Researcher: The target is a bacterial (2Fe-2S)-binding protein with this sequence: MTTITLDFVLNNQRLVREEVDQDLMLNDLLREDLGLTGTKFGCGIAVCRVCTVAVQRVPGAHLEPVRSCTTPVSAIQGKIVTTVEGLEQDGVLHPLQQAFLKHFSFQCGYSAPGFLMASYCLLDKLRRSPVSKDKIDHVINDAVGQHVCRCTGYVRYYRAIKEVILETRGLVV

The starting minibinder is: GPGGPEMSEDEAKAFLESQGIEFDEMMQNIVDMFMIIMGRYITQSEILTLYEKAKDIEDEDEQDAAIEAYIEEVRANQ

Computed backbone of the complex, before any changes:
């Protein structure tokens, strides 16, 4: 077992852990060691995407959706990780969280965290490269279309994501 | 404050078990959606209230409406 000193930013807070197994999966670190259970464990083989978190290499870099169940902690060394617990800023919920309540379907509670984090990364992408209105459905589908979900909630959360994109200044040309 | 401490998923499961309540798919969904929508973990009184409001409703749309109404009430008082 090879260990590292893991040093990264989690939800805007620097975290340093000595003697961490470099092959520990990020999902296990988050859920079992840190008690951050908003990130779900699904298939364990990076297919269902319910374990998605946002990773940024350095401040100002683009956000990447990362499947935490197959990402070793060594792969996020020195990077910035955001989970659902870190979306709220100064007591204000993220617009995606507000829209998910407006279009509520608790039947998809298992998959909804992954949809939320993937769409959070999509909003960052759109801030950097706004799209025309006729491309909105395409970019949403690229971001979340392969997330595993029972069908009853997918349409509602798709509508929530689209609403946020249309209502947020600068995402659509 | 009222309702007790916020609970992680494992703490919520242990709490419900201590109350004789199964941590089934419905309760898993409630805990998961509460975290996402509220930006914080659910408390003991909140999870018990949601259980009581949802447990006897068979229609999924009616269940969603009952759960949503309670969450909106909690947000309004936060």
């Amino acid at each position: 077992m090879t260990t590292i000193t893991l040093d990264f930013v989690l939800n805007n807070q620097r975290l340093v852990r000595e003697e961490v197994d470099q092959d520990l999966m990020l999902n296990d670190l988050l859920r079992e060691d840190l008690g951050l259970t908003g990130t779900k464990f699904g298939c364990g083989i990076a297919v269902c995407r319910v374990c998605t978190v946002a990773v940024q290499r350095v401040p100002g870099a683009h956000l990447e959706p990362v499947r935490s169940c197959t990402t070793p902690v060594s792969a996020i060394q020195g990077k910035i990780v955001t989970t659902v617990e870190g979306l709220e800023q100064d007591g204000v919920l993220h617009p995606l969280q507000q829209a998910f309540l407006k279009h509520f379907s608790f039947q998809c509670g298992y998959s909804a965290p992954g949809f939320l984090m993937a769409s959070y990364c999509l909003l960052d992408k759109l801030r950097r490269s706004p799209v025309s209105k006729d491309k909105i459905d395409h970019v949403i589908n690229d971001a979340v279309g392969q997330h595993v979900c029972r069908c009853t909630g997918y349409v509602r959360y798709y509508r929530a994501i689209k609403e946020v994109i249309l209502e947020t200044r600068g995402l659509v040309v | 404050g009222p309702g007790g401490p916020e609970m992680s998923e494992d703490e919520a499961k242990a709490f419900l078990e201590s109350q004789g309540i199964e941590f089934d798919e419905m309760m898993q969904n409630i805990v998961d959606m509460f975290m996402i929508i509220m930006g914080r973990y659910i408390t003991q009184s909140e999870i018990l209230t949601l259980y009581e409001k949802a447990k006897d409703i068979e229609d999924e749309d009616e269940q969603d409406a009952a759960i949503e109404a309670y969450i909106e009430e909690v947000r309004a008082n936060q």

Where do they meet?

Modeller: Binder helices 2 and 4 cover a hydrophobic patch formed by the target's L101, F104 and F106, with helix 2 extending to target V84, E85 and P113. Around it, binder E9 forms salt bridges with target R31 and K40, binder D32 with K40, and binder D61 and D64 with R156. These structures and all the binding effects, however believable, are computed rather than measured.

Researcher: Each design is compared with the best so far, the baseline. What does D64P/R75Y do in helix 4?

Modeller: It is predicted to weaken binding, and no reliable pose emerges. Binder D64 packs against target F104 and F106, hydrogen-bonds to the F106 backbone and pairs with R156, while binder R75 touches target L101. Proline cannot make those polar bonds and may distort the helix, but the tyrosine could also contribute.

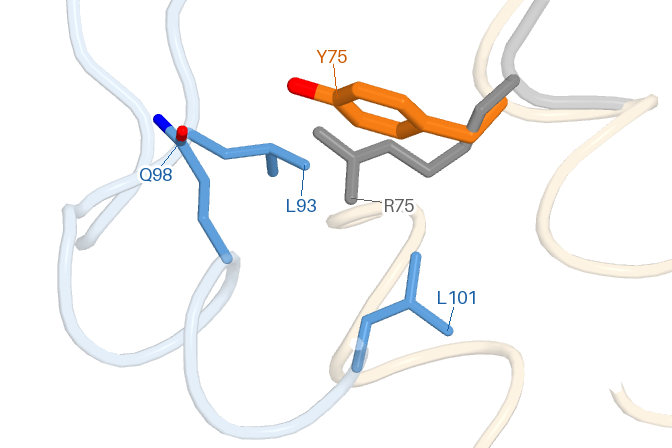
R75Y is overlaid on the baseline pose near target L93, Q98 and L101, with the old side chain gray, the new one orange and target residues blue. The close-ups each come from a single predicted structure, whose polar contacts are dashed; a bond that most other predictions lack is treated as absent in the text.

Researcher: And E72V, in the same helix?

Modeller: Binding is predicted to weaken sharply. Binder E72 rests against target L101, and with valine the placement becomes uncertain. Valine might seem a good partner for leucine, but it is short and less suited to helices, which may matter more.

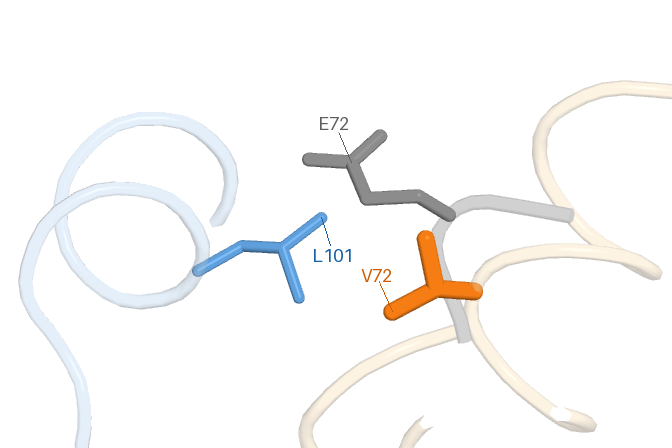
E72V is shown beside target L101.

Researcher: What about E68S, a turn earlier?

Modeller: This is predicted to strengthen binding, and it becomes the baseline. Serine keeps the glutamate's contact with target F104, and binder D32 gains one with target Y110. A small, uncharged side chain may sit more easily beside the hydrophobic patch.

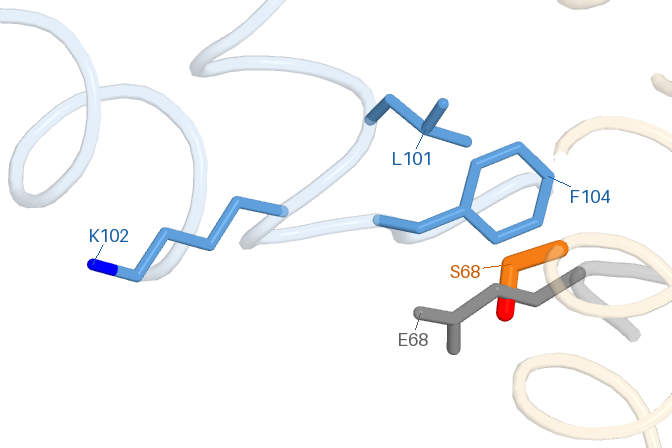
E68S is shown with target L101, K102 and F104.

Researcher: How does M35F fare in helix 2?

Modeller: It is predicted to weaken binding greatly. Binder M35 lies against target V84 and E85, whereas the phenylalanine design has no dependable pose. A rigid, wholly nonpolar ring may be a poor neighbour for the charged E85.

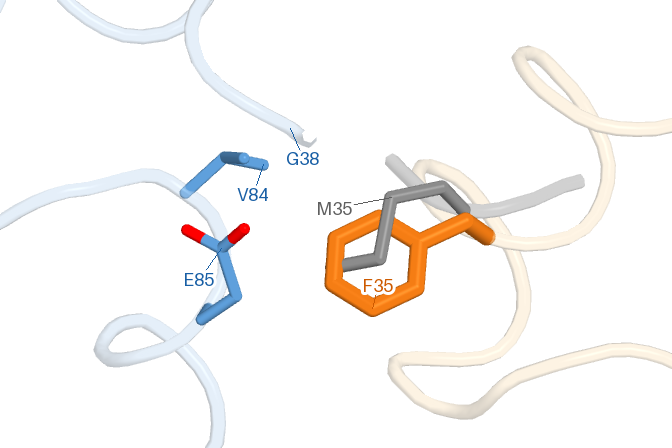
M35F is shown with target G38, V84 and E85.

Researcher: What happens with E9K/D64F?

Modeller: Predicted binding is much weaker, with no trustworthy arrangement. Lysine in helix 1 puts a positive charge where binder E9 pairs with target R31 and K40. Phenylalanine removes the carboxylate that engages target R156 and the F106 backbone. Either could be costly.

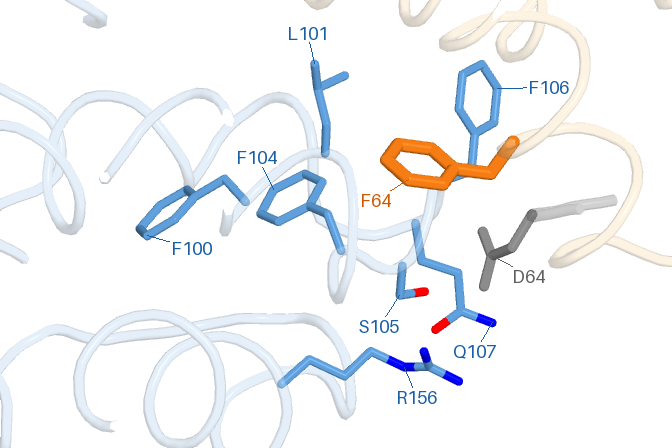
D64F is shown among target residues including F104, F106 and R156.

Researcher: And M33S, in helix 2?

Modeller: The substitution is predicted to weaken binding. Binder M33 reaches target F104, F106, G109 and Y157, but serine touches only the phenylalanines, and binder I71 loses F104 too. Serine probably leaves this hydrophobic space underfilled.

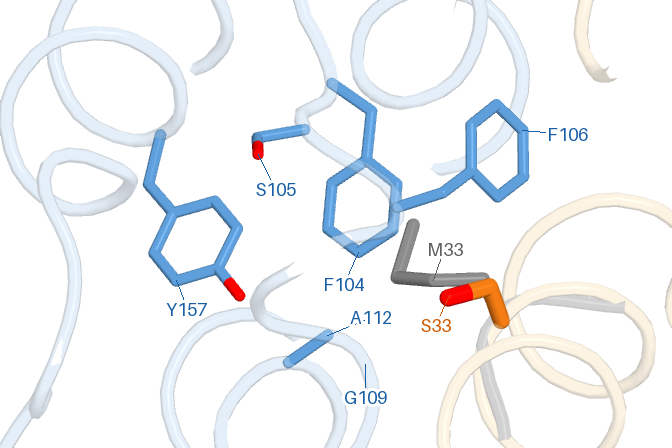
M33S is shown with target F104, F106, G109 and Y157.

Researcher: What does I36M do, a turn along?

Modeller: It is predicted to weaken binding and leaves the pose unresolved. Binder I36 nestles among target V84, F100, A112, P113 and L116, with a backbone hydrogen bond to Q97. Methionine is also hydrophobic, so the pocket may prefer isoleucine's compact, branched shape.

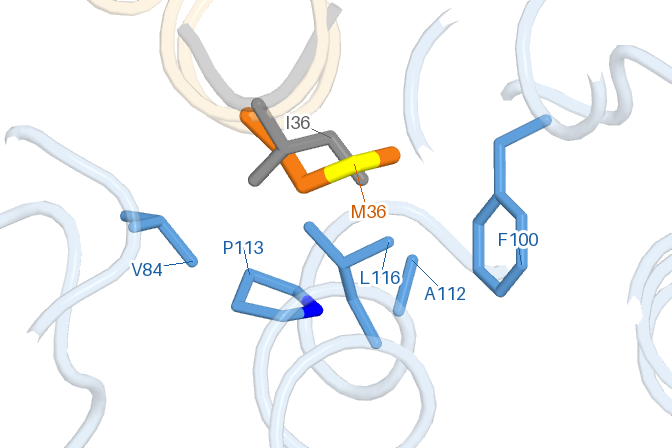
I36M is shown with target V84, F100, A112, P113 and L116.

Researcher: What about G3N/S68E?

Modeller: The pair is predicted to weaken binding considerably, and the binder's position is uncertain. Binder G3 lies in a loop with no lasting target contact, while S68 touches target F104. Restoring glutamate undoes the earlier gain, although the asparagine's share cannot be separated.

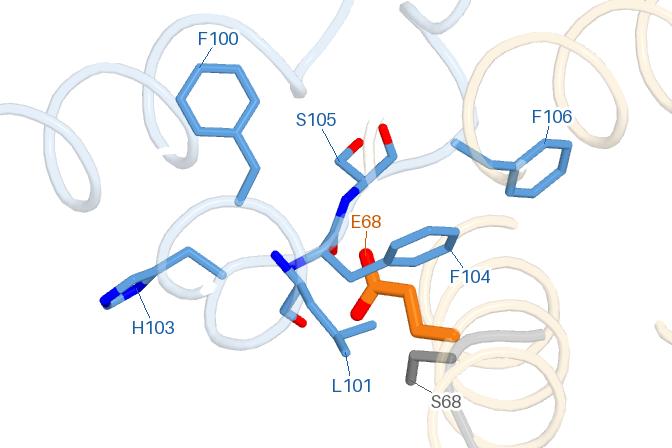
S68E is overlaid on the baseline pose near target L101, F104 and F106.

Researcher: And M26A/D32L, both in helix 2?

Modeller: Binding is predicted to weaken markedly, without a credible pose. Binder M26 packs against target F106, and D32 pairs with target K40 while touching G109 and Y110. Alanine offers less hydrophobic surface and leucine cannot form the salt bridge, so both are plausible causes.

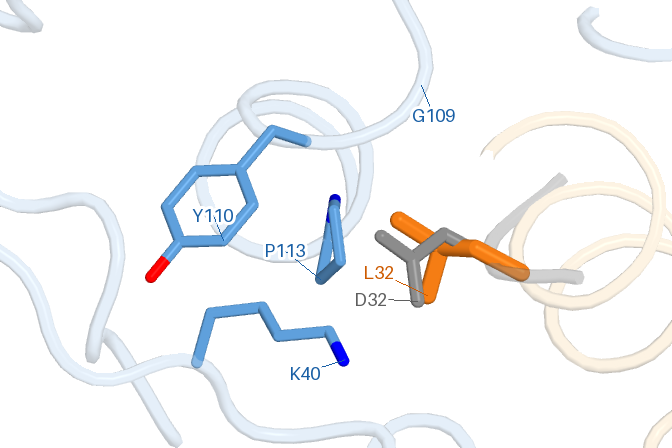
D32L is shown with target K40, G109, Y110 and P113.

Researcher: How does E9N/M33F compare?

Modeller: It is predicted to weaken binding, and its pose is unreliable. Asparagine lacks the charge that pairs with target R31 and K40. Phenylalanine may fit less readily than flexible methionine against target F104 and F106. Neither effect is isolated.

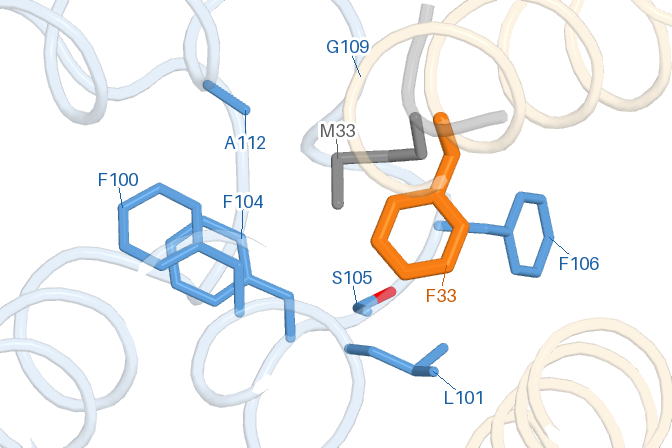
M33F is shown among target residues including F104, F106 and G109.

Researcher: What does I37M do in helix 2?

Modeller: Weaker binding is predicted. Methionine keeps isoleucine's contacts with target L101 and F104 and adds F100. However, binder M33 loses target F106 and Y157, and binder D32 loses Y110. The longer side chain seems to gain its contact at its neighbours' expense.

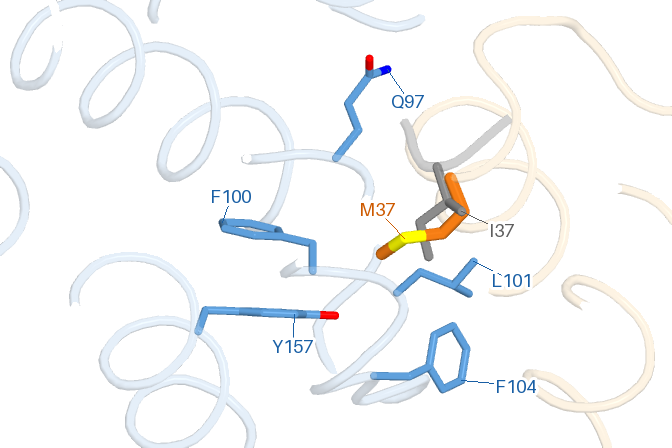
I37M is shown with target F100, L101 and F104.

Researcher: What about E9Y on its own?

Modeller: This is predicted to weaken binding. The salt bridges to target R31 and K40 disappear, and tyrosine only grazes K40. Binder D32 also loses target Y110, and binder I36 loses L116, suggesting that the glutamate helps seat the binder in this pose.

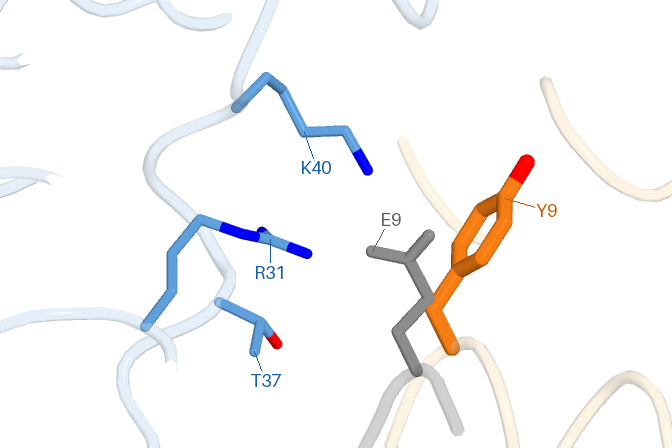
E9Y is shown with target R31, T37 and K40.

Researcher: And E9R?

Modeller: It too is predicted to weaken binding. Arginine replaces the salt bridges with a like charge near target K40. Binder R75 gains bonds to target E88 and the G91 backbone, and binder I37 reaches F100. These apparently do not offset the charge reversal and the packing lost against target F106, L116 and E85.

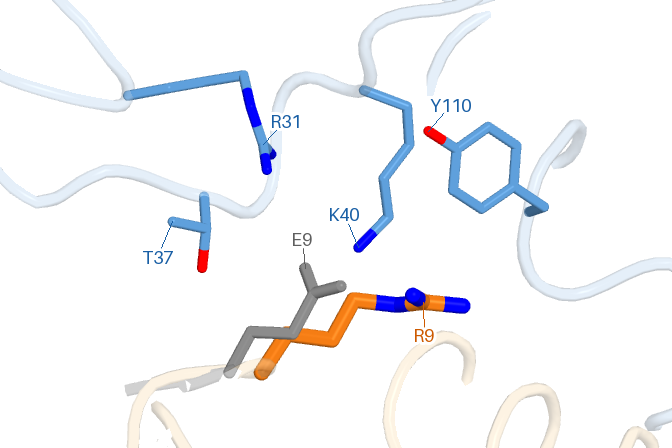
E9R is shown with target R31, T37, K40 and Y110.

Researcher: Back in helix 4, what does E72F do?

Modeller: It is predicted to weaken binding severely, with no convincing pose. As with valine, a hydrophobic replacement does not suit this spot beside target L101. The glutamate's charge or polarity may matter, though its packing contact does not explain why.

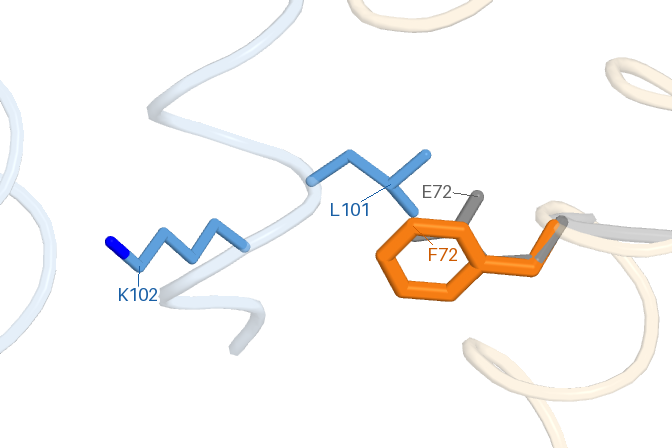
E72F is shown with target L101 and K102.

Researcher: What happens with M35Y/M38L in helix 2?

Modeller: The pair is predicted to strengthen binding greatly and becomes the baseline. Binder Y35 trades methionine's contact with target V84 for G38, stays against E85 and now hydrogen-bonds to it. Binder M38 only brushes target E88 and L93, and L38 has no persistent contact.

The pose also shifts. Binder M33 gains target L101, and binder I37 gains L93 and Q97, while binder E9 loses its R31 salt bridge and D32 leaves G109 and Y110. Given the M35F result, the tyrosine hydroxyl is an attractive explanation, but M38L may help the repositioning.

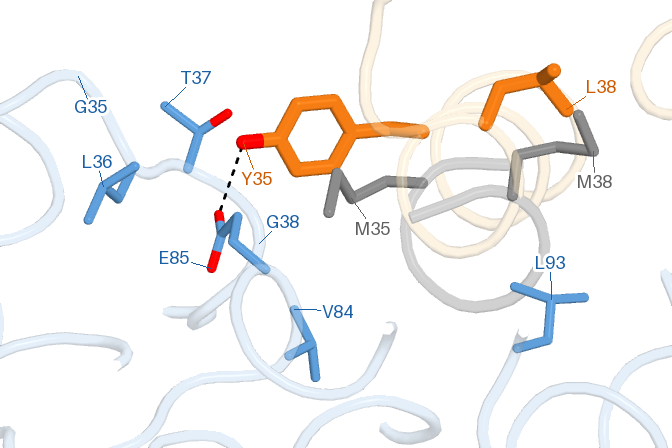
M35Y/M38L is shown with target G38, V84, E85 and L93.

Researcher: And I67M, in helix 4?

Modeller: Binding is predicted to strengthen, so this is carried forward. Methionine packs against target F106 as isoleucine does, and binder E60 gains a hydrogen bond to target Q107. The more flexible side chain may let the helix settle better against that loop.

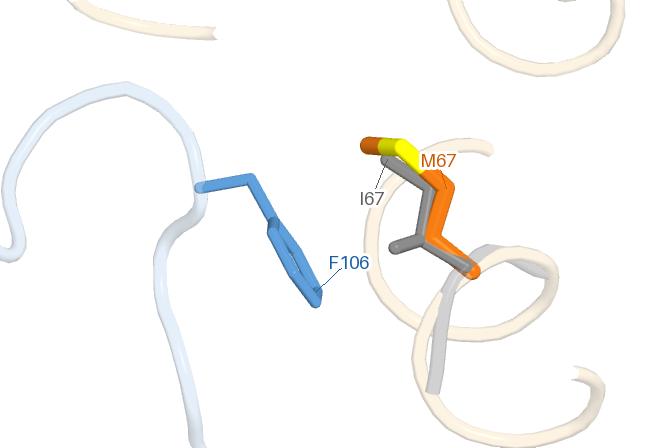
I67M is shown beside target F106.

Researcher: What does E9Q/Y35F do?

Modeller: It is predicted to weaken binding substantially. Phenylalanine still touches target G38 and E85 but loses the hydrogen bond. Binder E9 now only skims target K40, and glutamine makes no regular contact. The hydrogen bond to target Q107 also passes from binder E60 to D64. The missing hydroxyl is the likelier cause, consistent with M35F, but E9Q cannot be excluded.

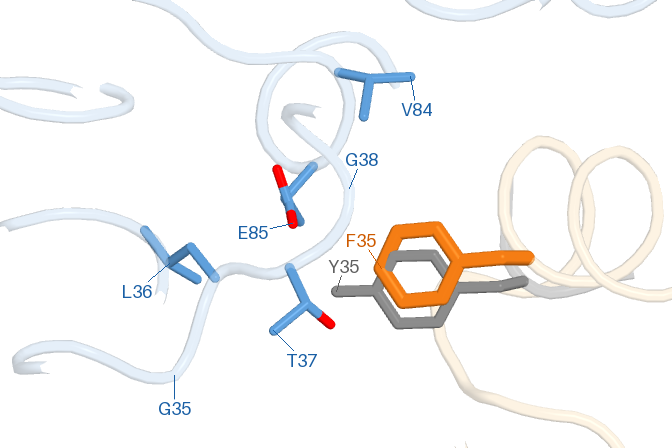
Y35F is shown with target T37, G38, V84 and E85.

Researcher: Which design is best overall?

Modeller: The one carrying M35Y/M38L/I67M/E68S, which has a confidently modelled interface and is predicted to bind far more strongly than the start. Its sequence is: GPGGPEMSEDEAKAFLESQGIEFDEMMQNIVDMFYIILGRYITQSEILTLYEKAKDIEDEDEQDAAMSAYIEEVRANQ

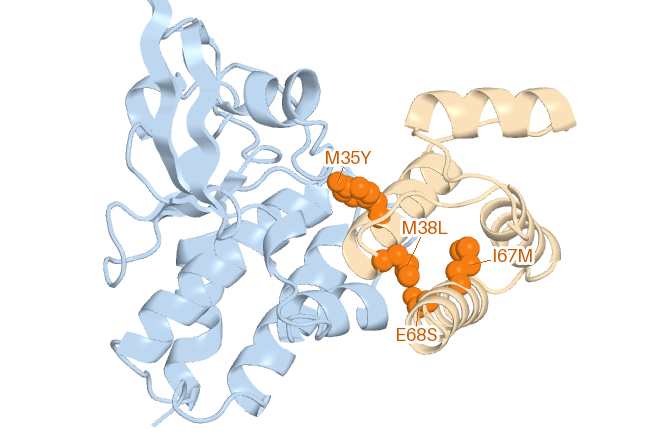
The final complex is shown with the target pale blue, the binder pale orange and the substituted side chains as orange spheres.

Researcher: What does this target want from a binder?

Modeller: The predictions favor hydrophobic cover for target L101, F104 and F106, supplied by binder M26, I30, M33, I37, M67 and I71. Shape matters: isoleucine is preferred to methionine at binder positions 36 and 37, but methionine is preferred at 67, and to serine at 33. Binder position 68 favors a small serine, which in the final model hydrogen-bonds to the target's L101 backbone.

Around that core, they favor matched polar partners: binder Y35 for target E85, binder D32 for K40, binder D61 and D64 for R156, and binder R75 for E88. Support for these comes from the modelled contacts and, except for D61, from paired substitutions, so their individual worth is less certain.

They argue against phenylalanine at binder position 35, valine or phenylalanine at 72, and tyrosine or a positive charge at 9, at least in the earlier pose where E9 pairs with target R31 and K40.